Shaping a minibinder against a TenA family protein

The starting design is a 63-residue minibinder, modelled with two helices lying against a helical face of its target, a TenA family protein from Fusobacterium sp.

Target: MENSKKLSERLIENSKVFYDGARDHIFVEEMVNGTLDREKFKKYLIQDYVFIKSFVHLVSYILAYSETMYQKYRFSKFLSMITSDENGYFIRSFEELNIPFEVYNNTELSPVMEKFLKVINKGIELGKENPSRGYRNCLAILMCAESVYCDWGVKNKDKAPKEYYFNEWINLHNNDDFIALVKWLKEEVDNIEFSNIEEEKEMEEFFEETCKLEIAFFDESYQNI

Starting design: MDFDFSDSEEDKVAFKLAEIIDAMVYGEDDFDLSDEDLSDFSEEGQRKIKAGYNKLKEYLEEQ

In silico complex, binder last:
């Protein structure tokens, strides 16, 4: 295949089976149509909420490993959004799902989400002696996760299930600000320069492993384990 | 879109928080927000910086 495509596009194409598997997962299909079993969504949403700390950890290290104050500023704004209580989506959704505070405040990461955190920490470790290596590999994790969510959010823009926790989750992943963030993350990926092919292969491995973890997270929740 | 750099206080707060995050990651044992000169920020800006710092410190604690 010709390598005229941008890096973000090549990462997605090289992992197409897994990327599309996450984007088109039956969990997402049932959620956007309003037919997903409530107990499966509860399990998913609690884990996603608990995982916020790990996600903040990822983005904070991407910020630290970035080279320019403009990059650091952009990731700081993203961190502010992630940690803001003003959205209220999780708290209102937990209320409507009858999930009490002590449940979602005390739930531990599932085995799949523990593995996700281990991949994040592996990327972070690479940056401790080589910030550029940490930056590109952690960015691959972030761009994969956000791009998958943006793609199913945009694909289902016309869906409006009646439940707040389904409908608002779709809207949070297809609004103009989120689309612009994902576009910027792809541009940051596209600007990565490699010294050799092994650096690109490493980044591809992080991206693909993240796609597999996104599928595994939906699988774990869908199977209601 | 609104992700471009500007001179607004909100953007200056985001830059300050970016510097704080850098300090926490690379030298976190020695960083103390109380030692920072925030006098160039409004009272609201100072509150946002302190709130952001406290939240990030909480989330960046050992996993």

The binder's first helix runs from target Tyr73 and Lys77 past Leu63 to Ala64. Its second helix lies over target Lys53, Val56, Ser60 and Thr83, and its opening loop reaches target Tyr70. All structures and binding effects described here come from computer prediction, not from experiment. Each mutant is built on the template, the best design so far, and compared with it.

1. What does Q63K do to the binder's last residue, a glutamine resting against target Lys53 and Leu117? Prediction: the ranking is essentially unchanged, and the template stays. The lysine meets target His57 instead, so this chain end probably contributes little either way.

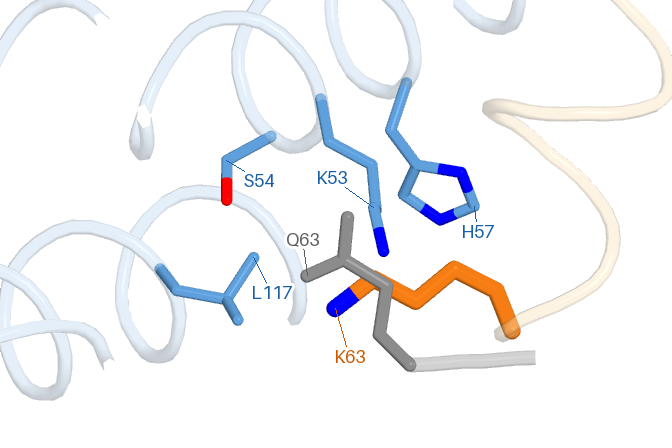
Q63K near target Lys53, His57 and Leu117, with the old side chain gray, the new one orange and target residues blue. Only one of the repeated predictions is pictured each time, with dashes for its possible hydrogen bonds; the text follows the consensus of the predictions, so the two can differ.

2. How does F15L/D22M fare, given that binder Phe15 touches target Met69 and Tyr73, and binder Asp22 forms a salt bridge with target Lys72? Prediction: the mutant ranks higher and becomes the template. Leu15 keeps only Tyr73, while Met22 lies against target Leu63, Ala64 and Lys72. Covering this largely nonpolar patch may be worth more than an exposed salt bridge, though either mutation could contribute.

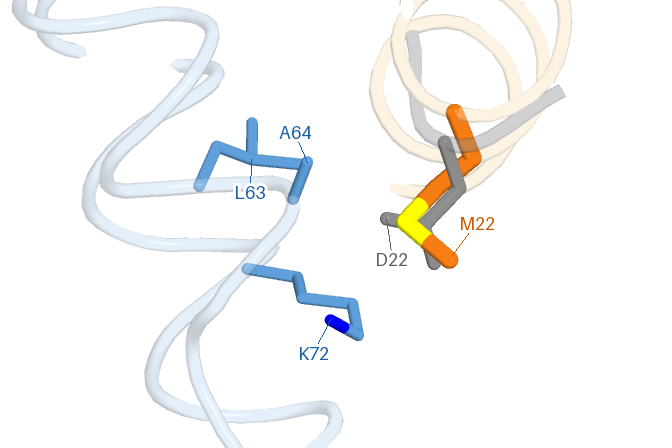
D22M beside target Leu63, Ala64 and Lys72.

3. Binder Leu56 only grazes target Val56 and Ser60, so what follows from L56H? Prediction: the effect is strongly negative, and the binder can no longer be placed reliably. Such light contacts do not explain this. Perhaps the leucine supports the binder's own core, where a polar ring would fit poorly.

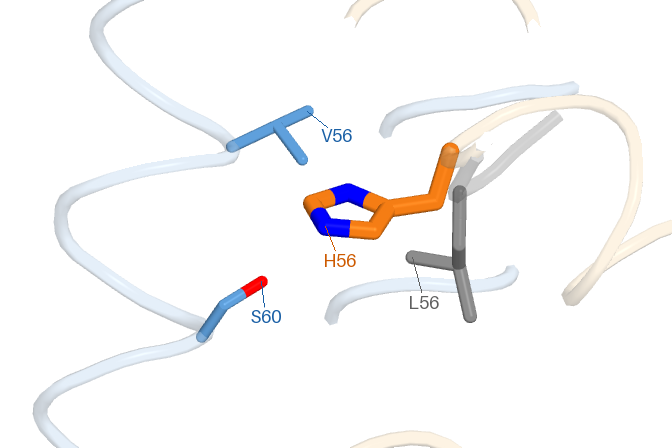
L56H overlaid on the template's pose, near target Val56 and Ser60.

4. What comes of F3N/L17F, where binder Phe3 leans on target Met69 and Tyr70, and binder Leu17 brushes target Ser76 and Ser80? Prediction: the mutant ranks far lower. Asn3 makes no lasting contact, and Phe17 reaches target Leu79. The larger ring may crowd the space between the helices, but its effect cannot be separated from the loop mutation.

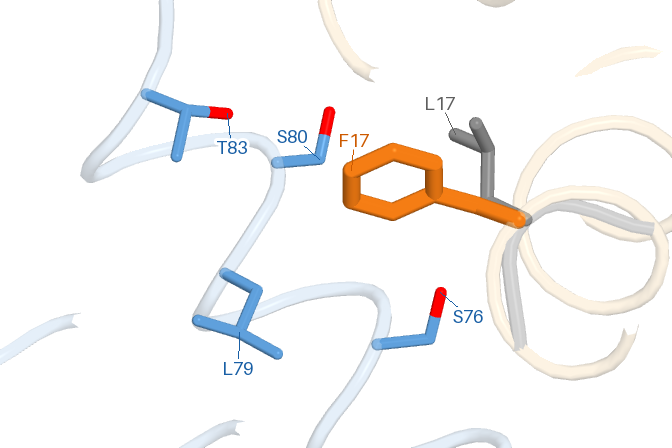
L17F among target Ser76, Leu79, Ser80 and Thr83.

5. L17S/Y26W changes the same binder leucine along with binder Tyr26, which sits against target Ala64 and hydrogen-bonds to its backbone. What happens? Prediction: a large negative effect, with a shift in the binder's position. Ser17 falls out of contact, and Trp26 touches target Ala64 and Tyr65 without the hydrogen bond. Binder Tyr59 also loses target Ile52, Val56 and Thr83. Either mutation might have unsettled the fit.

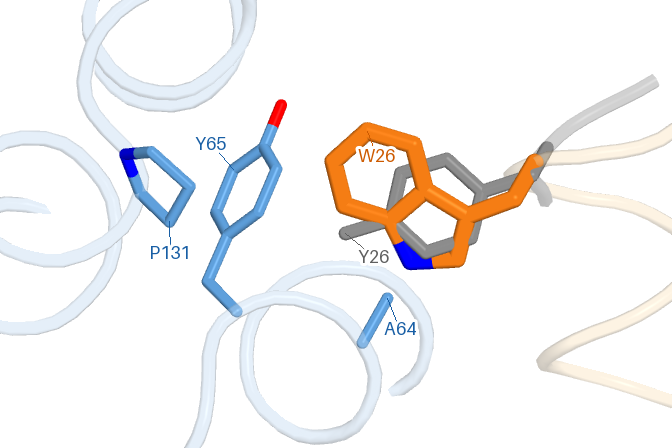
Y26W with target Ala64, Tyr65 and Pro131.

6. What about F3Y/L17P, replacing the binder's loop ring at target Met69 and Tyr70 and its leucine near target Ser76 and Ser80? Prediction: this mutant ranks much lower. Tyr3 hardly reaches Tyr70. Pro17 meets both serines, but binder Ala18 loses target Lys72 and binder Met22 loses target Leu63. Proline lacks the backbone hydrogen that a mid-helix position needs, so distortion is plausible.

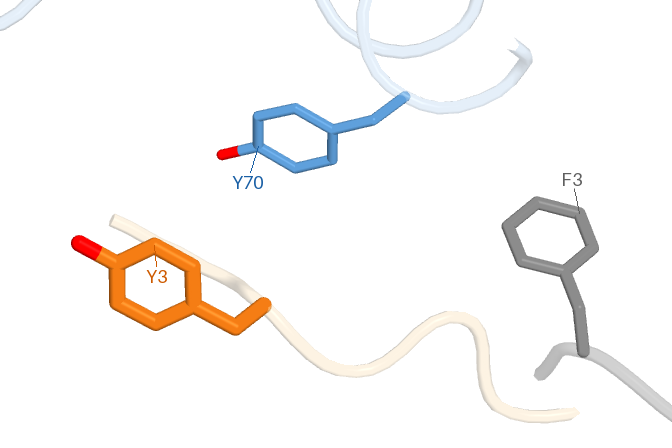
F3Y near target Tyr70, with the template overlaid on the mutant's pose.

7. Binder Met22 covers target Leu63, Ala64 and Lys72, while binder Asp30 has no persistent partner on the target. Where does M22D/D30N rank? Prediction: lower than the template. Asp22 recovers the Lys72 salt bridge but gives up Leu63 and Ala64, and Asn30 remains out of contact. This supports a preference for nonpolar coverage at position 22, without fully isolating it.

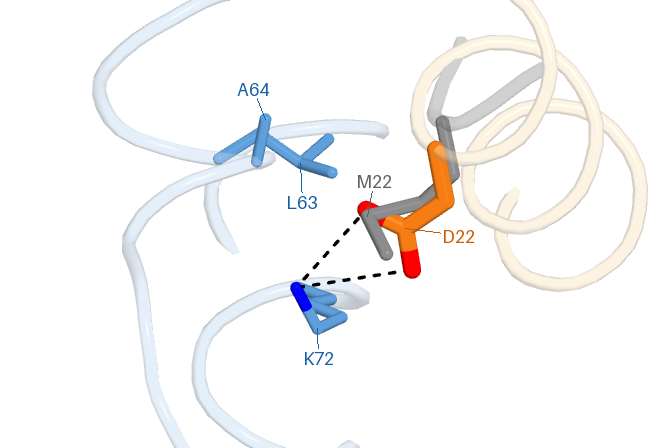
M22D beside target Leu63, Ala64 and Lys72.

8. What is the effect of F5Y/Y26E, with binder Phe5 nestled against target Tyr70 and Tyr73, and binder Tyr26 hydrogen-bonded to target Ala64? Prediction: strongly negative. Neither new residue stays in touch with the target. The binder seems to lose an aromatic anchor at each end of its first helix, though their shares of the loss are unknown.

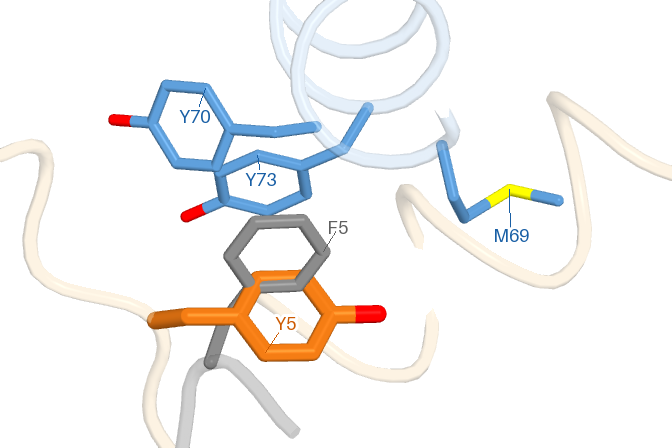
F5Y near target Met69, Tyr70 and Tyr73.

9. Binder Ala14 fits against target Tyr73 and Lys77, with a backbone hydrogen bond to target Ser76, and binder Lys55 skims target Thr83. How does A14G/K55F compare? Prediction: it ranks far lower, with no dependable placement on the target. Glycine removes a snug methyl group and tends to loosen helices, while phenylalanine adds rigid bulk. Either could be responsible.

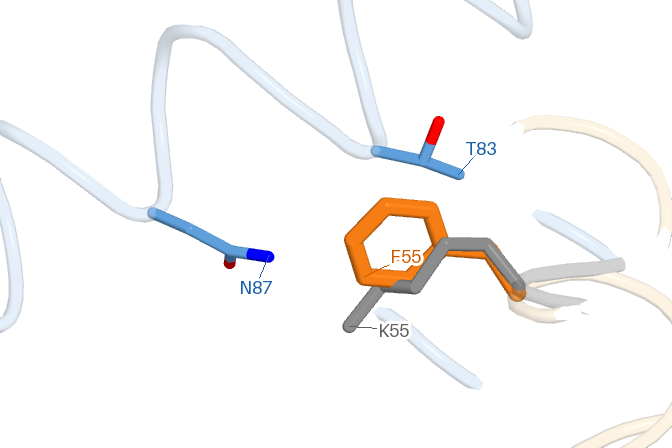
K55F overlaid on the template's pose, near target Thr83 and Asn87.

10. What does L60A do, when binder Leu60 rests on target Val56 and Ser60? Prediction: a large negative effect, leaving the binding position uncertain. This lone mutation shows that the leucine matters in this template. Alanine is probably too short to fill its space, whether against the target or within the binder.

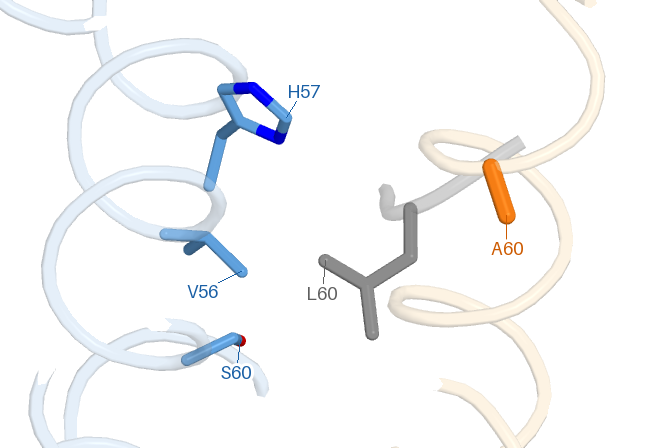
L60A near target Val56, His57 and Ser60.

11. K55L/Y59M replaces binder Lys55, just within reach of target Thr83, and binder Tyr59, which contacts target Ile52, Lys53, Val56 and Thr83. What results? Prediction: the effect is positive, and the mutant takes over as template. Leu55 settles on Val56, and Met59 lies along target Lys53, Ser54, His57 and Leu117. Binder Glu58 gains a salt bridge with Lys53, and binder Leu56 replaces Leu60 against target Ser60. Together the mutations appear to reseat the second helix with nonpolar side chains that suit this surface.

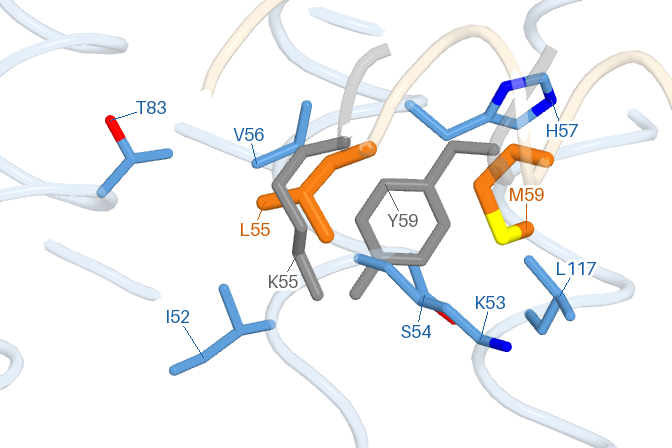
Y59M and K55L among target Lys53, Val56, His57 and Leu117, with the previous binder overlaid on the mutant's pose.

12. Binder Gly52, in the second helix, makes only faint contact with target Val56. How does G52P fare? Prediction: it ranks higher and is carried forward as the template. Pro52 presses against target Leu79 and Thr83, while binder Ile21 gains Leu79 and binder Leu17 and Ala18 engage target Ser76. Proline often disrupts helices, but here its compact ring seems to fill a gap and draw the first helix closer.

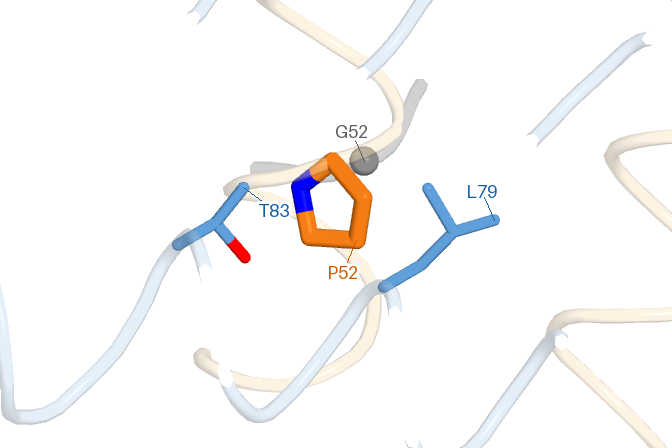
G52P beside target Leu79 and Thr83.

13. What follows from Y26V/L55D, given binder Tyr26's hydrogen bond to target Ala64 and binder Leu55's place against target Lys53 and Val56? Prediction: the mutant ranks lower. Val26 no longer holds the target, while Asp55 keeps both neighbours but forms no salt bridge. The lost tyrosine contact and a charge beside nonpolar Val56 are both plausible costs.

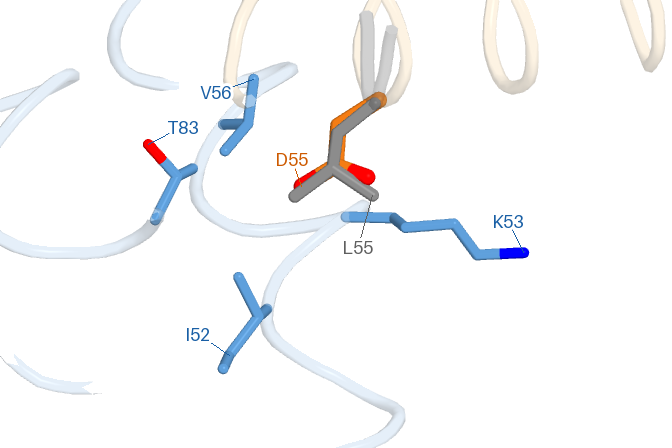
L55D among target Ile52, Lys53, Val56 and Thr83.

14. Binder Phe3 now touches target Tyr70, and binder Glu10 forms a salt bridge with target Lys77. What does F3Q/E10Q do? Prediction: the effect is roughly neutral, and the template is kept. Gln3 drifts free, and Gln10 stays against Lys77 without the charge pairing. Both lost interactions look dispensable here, which hints that position 17 drove the losses in mutants 4 and 6.

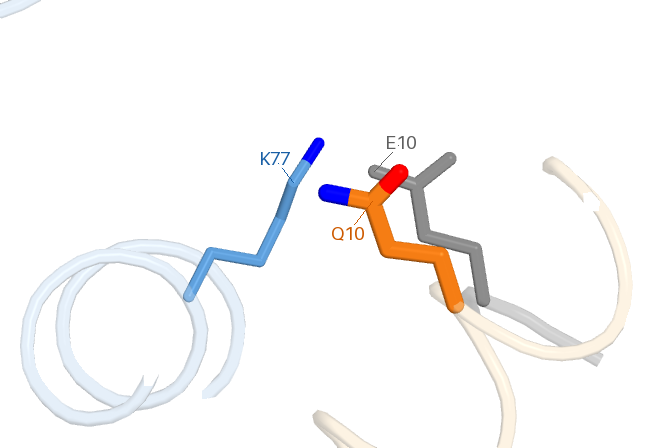
E10Q beside target Lys77.

15. How does K48L compare, when binder Lys48 lies against target Ser80 and shares a backbone hydrogen bond with it? Prediction: it ranks about level, so the template stands. Leu48 preserves both interactions, suggesting that neither needs the lysine's charge.

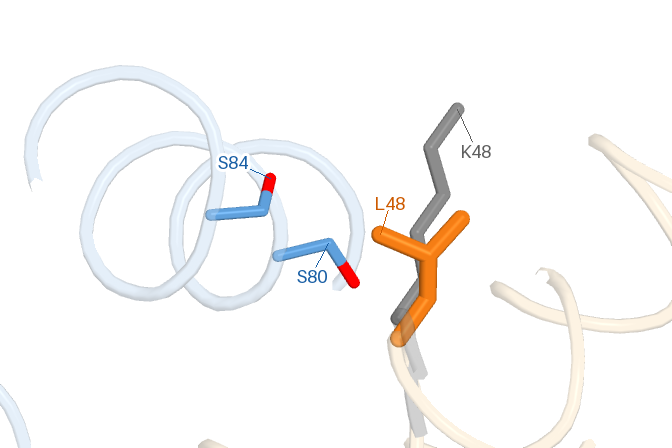
K48L near target Ser80 and Ser84.

The best design overall is mutant 12, which carries F15L/D22M/G52P/K55L/Y59M. It ranks far higher than the starting design, and its interface is predicted with confidence.

Final design: MDFDFSDSEEDKVALKLAEIIMAMVYGEDDFDLSDEDLSDFSEEGQRKIKAPYNLLKEMLEEQ

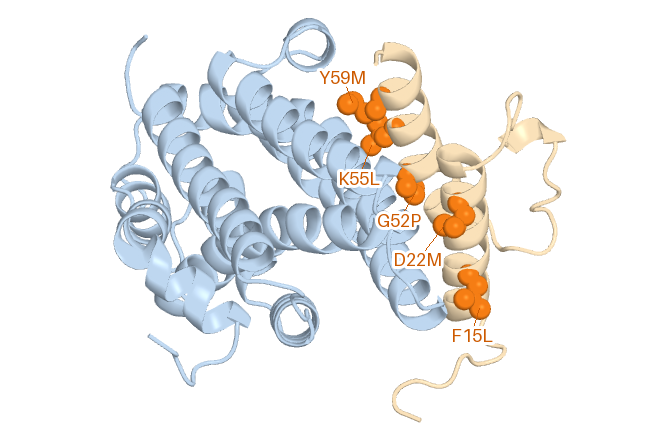
The final complex, with the target pale blue, the binder pale orange and side chains that differ from the start as orange spheres.

Against this target, the predictions favor close nonpolar coverage by both helices. Along the first, they favor small Ala14 against target Tyr73 and Lys77, Leu17 by target Ser76, and Met22 over target Leu63, Ala64 and Lys72. Binder Phe5, at target Tyr70 and Tyr73, and binder Tyr26, hydrogen-bonded to target Ala64, flank that stretch. Most of these preferences rest on paired mutations.

Along the second helix, single mutations support proline at 52, facing target Leu79 and Thr83, and leucines at 56 and 60, which end up against target Ser60 and Tyr61. Binder Leu55 and Met59 are favored as a pair over the target surface around Lys53, Val56 and His57. Binder positions 3, 10, 48 and 63 appear more forgiving.

The predictions argue against histidine at binder position 56, alanine at 60, and giving up nonpolar contact for a salt bridge at 22. They also counsel caution with glycine at 14, aspartate or phenylalanine at 55, and replacing Phe5, Leu17 or Tyr26.